What makes a better minibinder for the PilZ protein of Desulfobacterales?

The target is the pilus assembly protein PilZ from Desulfobacterales, possibly one domain of it.

Target sequence: MSKFQNIDINIGSPMQIEFESVKFRFKTDFVGMVHHSFLIVKMPSSKSLNNIAKIFSQGRNTIVRFVHKGIAYGFPTKVNCAVVKPAKLLFLDYPKNVEAYRLRNHERVLCLLPADLVMSSGSTIPGHVTDISKTGCLLTAENTAFYNKEELPSKDSILAISLQLPGFENTISISSKVKNINPTKDQIKMGLKFVSMSDDAHERLFDFLESVGVD
Starting binder sequence: SVTVEISERGSKLTLKFTANYDKNKEGKPRRFILFLFVSKDITEEELEKLIEEVKEALEKKDFKKLKKIIKKYGLIPYVFYDEDFKEYLKVFS

Every structure and every outcome described here is computed, not measured, so statements about binding are a model's predictions and not laboratory findings.

On strand 3 of the binder, F35 lies against the target's P166, F208 and V212, a greasy patch. One candidate carries the substitution F35K, which puts a long, positively charged side chain there. How does it compare with the parent sequence?

It is predicted to impair binding severely, and the parent sequence stays as it is. The model cannot place K35 with confidence, so no new contact can be read. A likely reason is that a charged group is a poor match for a greasy patch that an aromatic ring can cover.

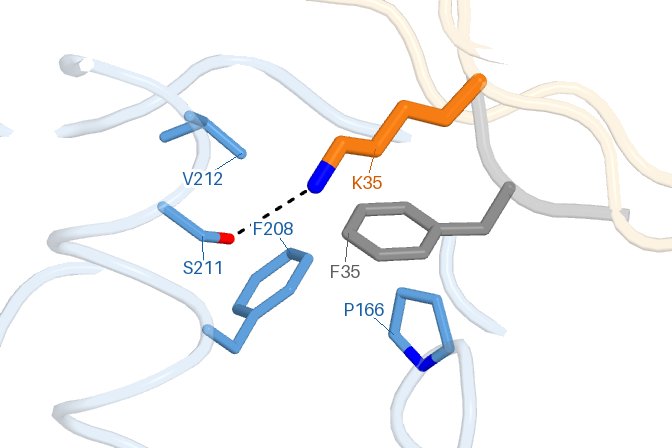
F35K, with the old side chain in gray, the new one in orange and the target's P166, F208, S211 and V212 in blue. The close-ups each come from a single predicted structure, whose polar contacts are dashed; the text follows the consensus of the predictions, so the two can differ.

Also on strand 3, R31 reaches the tail end of the target chain. Its side chain hydrogen-bonds to the backbone of V212, G213 and D215, and it also rests against D215. What happens with R31T, which swaps this long charged residue for a short polar one?

No clear change is predicted, so R31 is kept. T31 makes no steady contact with the target, and the binder's E5 loses its contacts with the target's Q16 and R25. Small gains by T3 and E8 may offset some of this. The inference is that R31's bonds, numerous as they look, add little to the predicted binding.

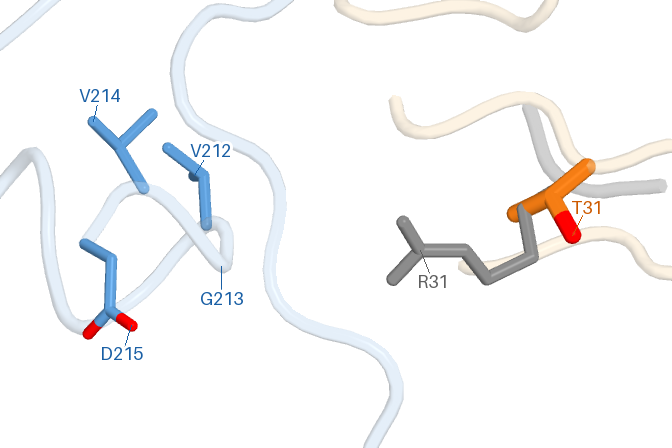
R31T, shown with the target's V212, G213, V214 and D215.

F80, on strand 4, sits among the target's V109, C111, L113, F208 and V212. The substitution F80L keeps the side chain greasy but makes it smaller and removes the ring. Does the interface notice?

Hardly: this candidate is expected to bind about as well as the parent sequence, which is retained. L80 still touches V109, C111, F208 and V212, and only the contact with L113 goes. Greasy character probably matters more here than the ring itself.

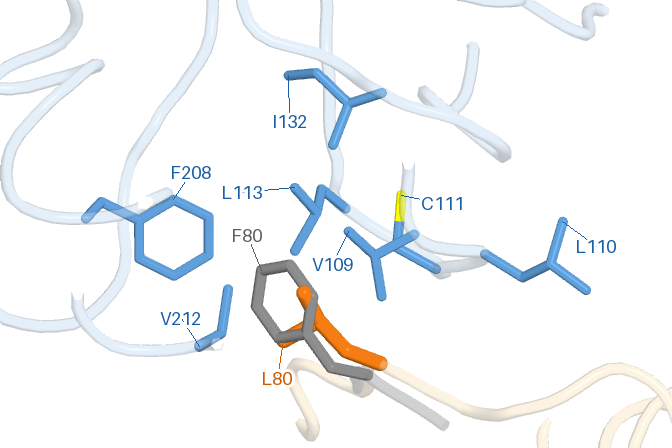
F80L, shown with the target's V109, L110, C111, L113, I132, F208 and V212.

K12, on strand 2, only grazes the target's E169. With K12E, the positive charge becomes a negative one, facing a residue that is itself negative. Is that enough to matter?

In silico the two come out level, and K12 stays. E12 has no steady contact with the target. The original contact was so slight that reversing the charge probably had little to disturb.

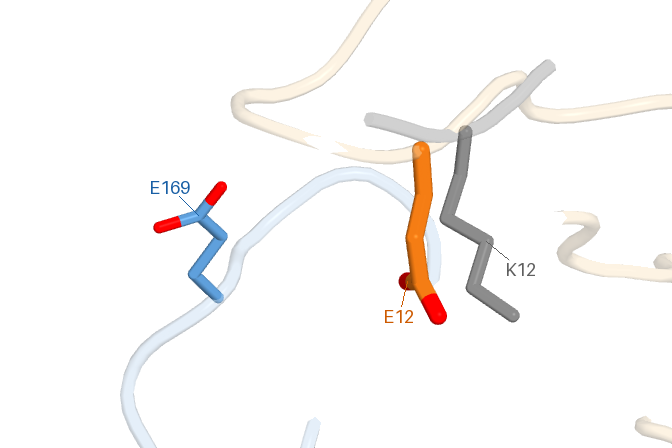
K12E, shown with the target's E169.

The next candidate pairs F35K with D41Q. F35 is the strand 3 residue covering the target's P166, F208 and V212, while D41 sits in a loop and makes only a marginal contact with the target's K47. What should we expect of the pair?

It underperforms the parent sequence by a wide margin in silico, and neither substitution is adopted. Neither new side chain is placed with confidence. F35K alone is already predicted to do this much harm, so the pair says nothing clear about D41Q.

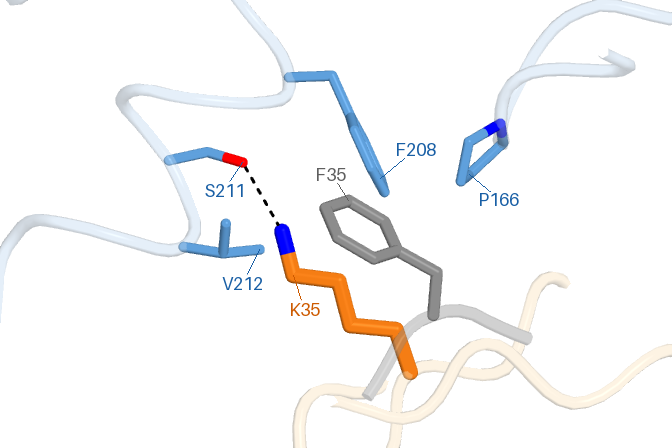
F35K from the candidate that also carries D41Q, shown with the target's P166, F208, S211 and V212.

K16, on strand 2, forms a salt bridge with D215 at the end of the target chain. K16R keeps the positive charge but offers a broader group with more ways to hydrogen-bond. Does this conservative change make a difference?

Yes: it is predicted to improve binding, and R16 becomes part of the parent sequence. Its side chain now hydrogen-bonds to the backbone of the target's S211, even though it sits near the like charge of the target's R25. Arginine's greater capacity for hydrogen bonds is a plausible reason.

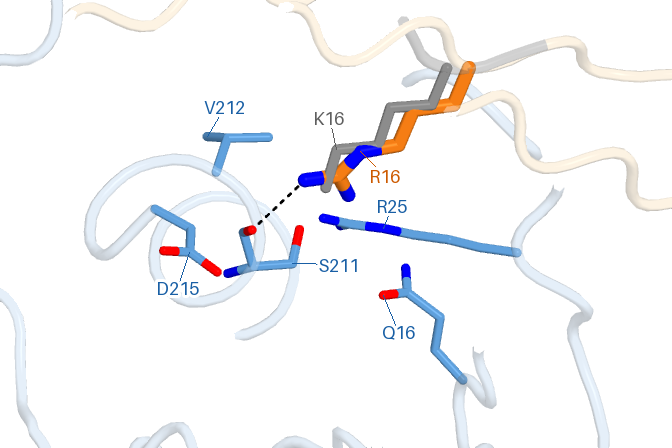
K16R, shown with the target's Q16, R25, S211, V212 and D215.

Two strand residues change together in I33V with V79K. On strand 3, I33 leans on the target's V212. On strand 4, V79 pairs backbone to backbone with the target's L112. One substitution trims a greasy side chain, and the other replaces one with a charged chain. Where does that leave the candidate?

It is expected to be a much weaker binder, so I33 and V79 remain. The model is unsure of both new side chains, and no contacts can be read from them. A charge beside L112 looks like a poor match, but the two changes were made together and the blame cannot be assigned.

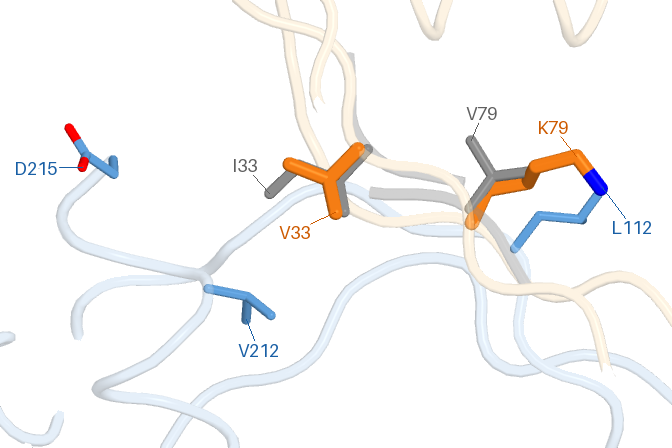
V79K and I33V laid onto the earlier design's pose, shown with the target's L112, V212 and D215.

R9, on strand 1, hydrogen-bonds through its side chain to the backbone of the target's G167 and lies against F168, with the like charge of the target's K27 close by. R9H brings in a smaller, ringed side chain. Does the trade pay?

The prediction shows no real difference, and R9 stays. H9 hydrogen-bonds to K27 and touches G167, but the contact with F168 is gone. One modest set of contacts seems to stand in for another.

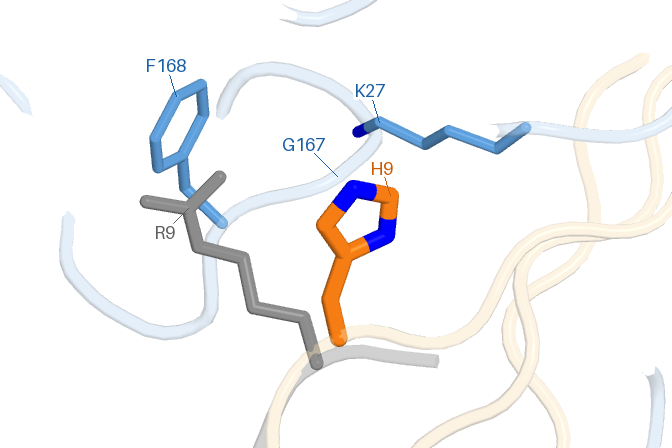
R9H, shown with the target's K27, G167 and F168.

E44 is on helix 1, where it makes only light contact with the target's K47 and N50. E44L exchanges its negative charge for a greasy side chain. Is more grease helpful here?

No: the candidate is predicted to impair binding, and E44 is kept. L44 touches the target's N51, and its backbone hydrogen-bonds to S48, while the binder's E8 gains contacts with the target's P44 and S45. These additions do not explain the loss. A possible reason is that a greasy side chain suits these polar surroundings poorly and gives up a charge opposite to that of K47.

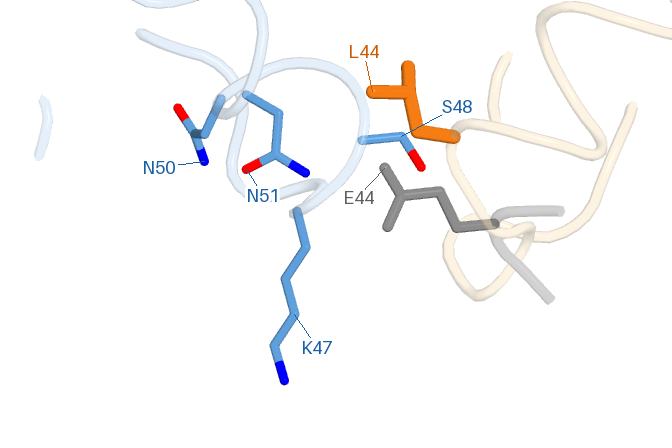
E44L, shown with the target's K47, S48, N50 and N51.

Now R16K is combined with F35Q. R16 holds the backbone of the target's S211, and F35 still covers P166, F208 and V212. The first substitution restores the earlier lysine, and the second puts an uncharged polar side chain on the greasy patch. How does the pair fare?

Binding is predicted to suffer badly, and both parent residues remain. Neither K16 nor Q35 is placed with confidence. The polar side chain at 35 may fit the greasy patch poorly, but this pair alone cannot separate its effect from that of R16K.

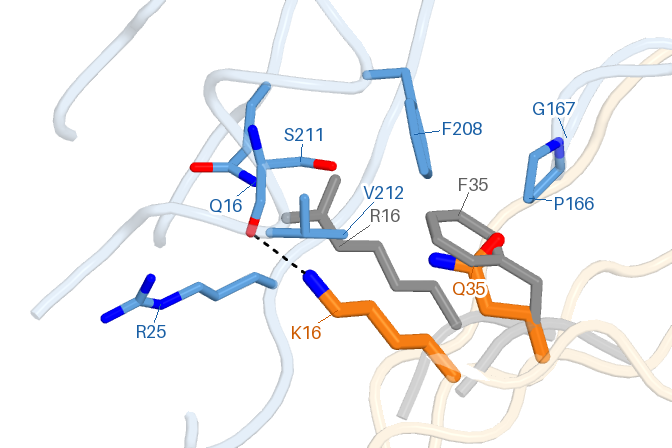
F35Q and R16K, shown with the target's Q16, R25, P166, G167, F208, S211 and V212.

At strand 4, F80 still touches the target's V109, C111, L113, F208 and V212. F80M offers a long, flexible, greasy side chain without a ring. Can it fill the same role?

It appears so: the candidate is predicted to be on a par with the parent sequence, though no better, and F80 is kept. M80 touches the same five target residues. That agrees with the idea that this site accepts different greasy shapes.

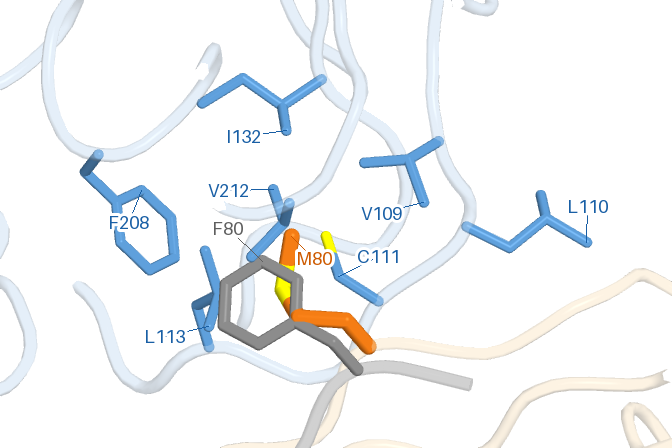
F80M, shown with the target's V109, L110, C111, L113, I132, F208 and V212.

V79, also on strand 4, pairs through its backbone with the target's L112, and its side chain adds no steady contact. V79I makes that side chain slightly larger and keeps it greasy. Is there anything to gain?

There is: this candidate outperforms the parent sequence in silico, and I79 is carried forward. The backbone pairing is intact, and the side chain now reaches L112 as well. The extra greasy contact is the likely source of the gain.

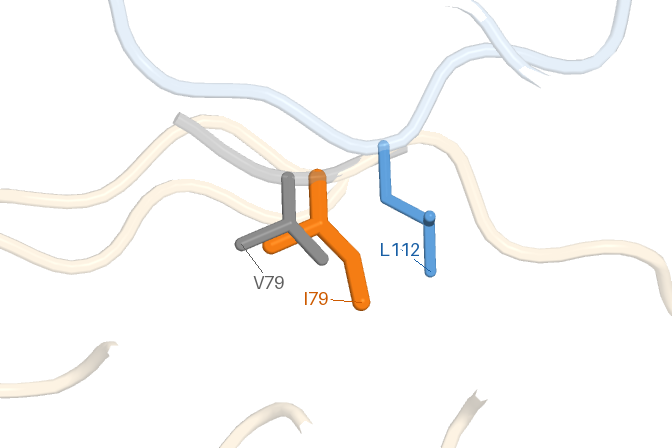
V79I, shown with the target's L112.

The next candidate joins S11R to F35Q. S11, in a loop, hydrogen-bonds to the target's E169 through both its backbone and its side chain. F35 lies against P166 and F208. R11 would bring a positive charge towards the negative E169. Does that help the pair?

Not by this prediction: the candidate is expected to be a far weaker binder, and S11 and F35 stay. Neither new side chain has a reliable position. Polar glutamine on the greasy patch is again a plausible problem, but the share due to S11R is unknown.

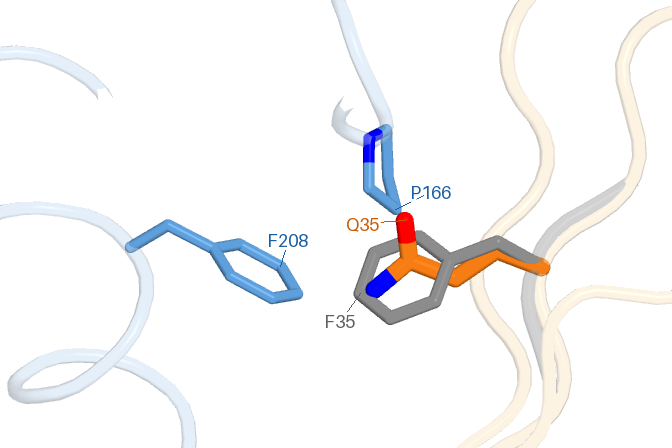
F35Q from the candidate that also carries S11R, laid onto the earlier design's pose, shown with the target's P166 and F208.

Y81, on strand 4, pairs backbone to backbone with the target's L110 and rests against L110 and C111. Y81W keeps an aromatic side chain but makes it bulkier. Would you expect it to be tolerated?

The model predicts a large loss of binding, and Y81 remains. Yet W81 keeps every listed contact of Y81, so its own contacts do not explain the result. Elsewhere the binder's R31, I33 and E83 lose contacts, while I6, K40 and L89 gain some. The larger ring system may fit less well, but that is only a guess.

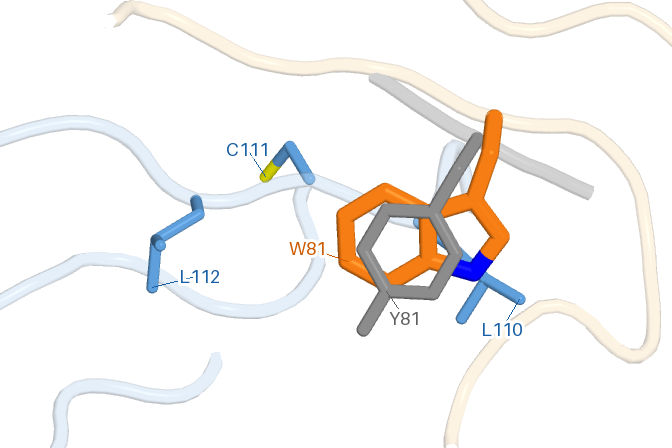
Y81W, with the old binder laid onto the new pose, shown with the target's L110, C111 and L112.

Two neighboring strands change in K12L with F37D. K12, on strand 2, touches the target's E169. F37, on strand 3, lies against Q164 and P166. One position turns from charged to greasy, the other from greasy to charged. What is the net effect?

The pair is predicted to improve binding, and both L12 and D37 enter the parent sequence. L12 now covers G167, F168 and E169, while D37 touches P166 and hydrogen-bonds through its side chain to the backbone of G167. These contacts appear to outweigh losses by R9, T14 and R16. Because the changes arrive together, neither can be credited alone.

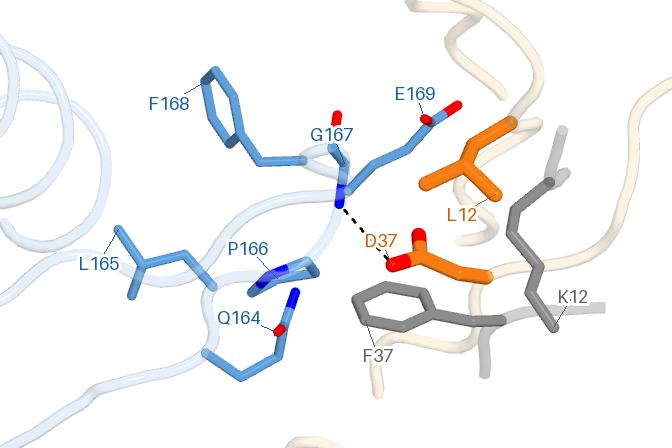
F37D and K12L, shown with the target's Q164, L165, P166, G167, F168 and E169.

L12 now spans the target's G167, F168 and E169. L12M exchanges it for another greasy side chain, one that is longer and more flexible. Does the shape matter?

Not noticeably: the prediction is a tie, and L12 stays. M12 touches the same three residues, so similar greasy contact is probably enough.

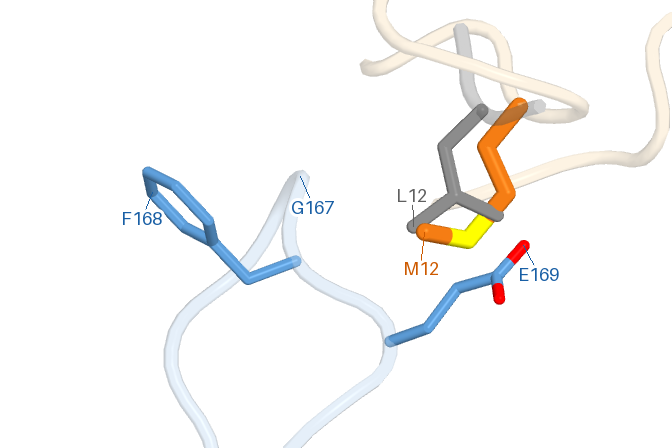
L12M, shown with the target's G167, F168 and E169.

Next, I33Y is combined with F80W. I33 leans on the target's V212, and F80 fills the space among V109, C111, L113, F208 and V212. Both substitutions add bulk and aromatic surface. Does the added size raise the predicted binding?

Not here: the candidate is predicted to bind much more weakly, and I33 and F80 are kept. Y33 still touches V212, and W80 keeps all its old neighbors and adds I132 and L209. The contacts therefore do not explain the loss. Crowding by larger side chains is possible, but the pair does not show which one is responsible.

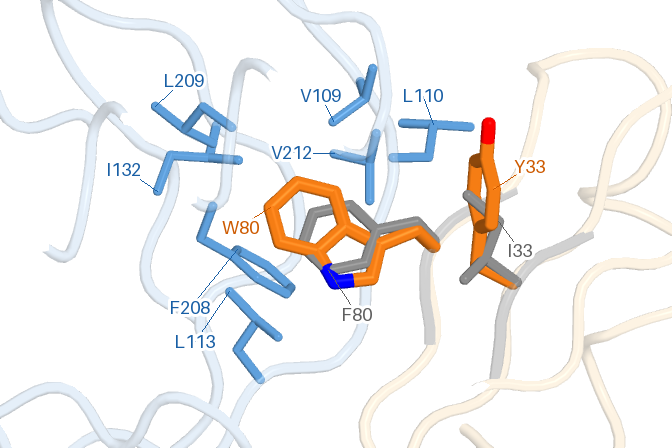
F80W and I33Y, with the old binder laid onto the new pose, shown with the target's V109, L110, L113, I132, F208, L209 and V212.

V4L and S93L are tried together. V4, on strand 1, and S93, at the end of the chain, both lack steady contact with the target. Can greasier side chains make these positions useful?

The prediction gives no clear advantage, and V4 and S93 remain. L93 does reach the target's L112, but L4 still has no steady contact. One added touch at the edge seems to count for little.

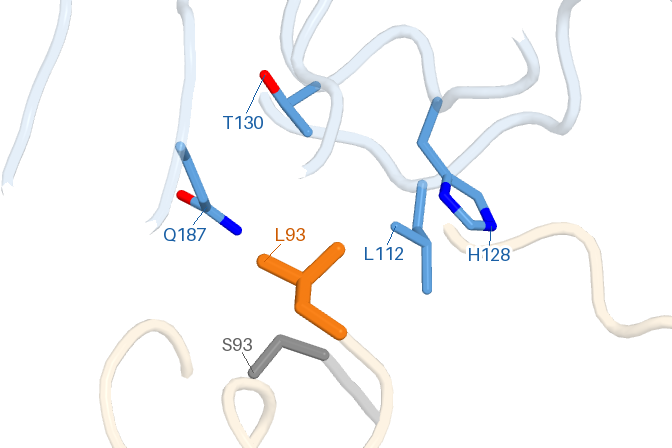
S93L from the candidate that also carries V4L, shown with the target's L112, H128, T130 and Q187.

The overall best is therefore the parent sequence with K12L, K16R, F37D and V79I, predicted to be a far stronger binder than the starting design.

Final binder sequence: SVTVEISERGSLLTLRFTANYDKNKEGKPRRFILFLDVSKDITEEELEKLIEEVKEALEKKDFKKLKKIIKKYGLIPYIFYDEDFKEYLKVFS

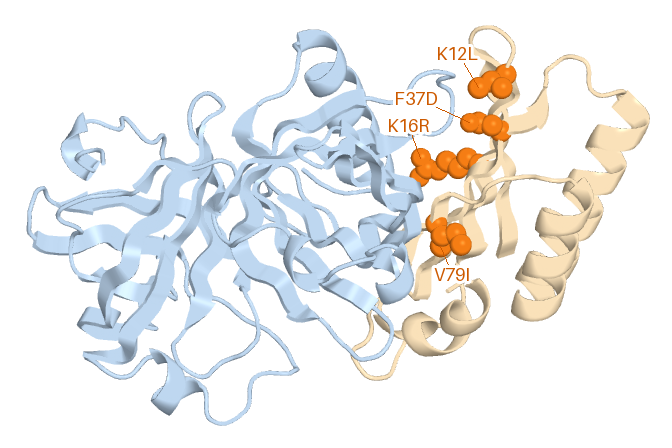
The whole final complex, with the target in pale blue, the binder in pale orange and the side chains that differ from the start as orange spheres.

What, then, does this target want from a binder? The predictions favor a greasy center. Phenylalanine is best kept at 35, against P166, F208 and V212: lysine is predicted to fail there even on its own, and glutamine appears only in failing pairs. Position 80 accepts phenylalanine, leucine or methionine among V109, C111, F208 and V212, while tryptophan is doubtful, having been tried only alongside I33Y. Position 79 favors isoleucine against L112. Lysine there is suspect, though it was tested only with I33V. Y81 is best left alone, since the bulkier tryptophan is predicted to cost a great deal.

Around that center, the predictions favor side chains that can hydrogen-bond to the target's backbone. Arginine at 16 does so at S211 and is preferred to lysine. D37 does so at G167, beside a greasy leucine or methionine at 12, although the gain from L12 and D37 belongs to the pair. Positions 9 and 31 tolerate the changes tried, so their polar contacts look less decisive. The main things to avoid are polar or charged groups at 35, on the patch around P166 and F208, and a greasy side chain at 44 near K47. Nor should a bigger side chain with more contacts be assumed to raise the predicted binding.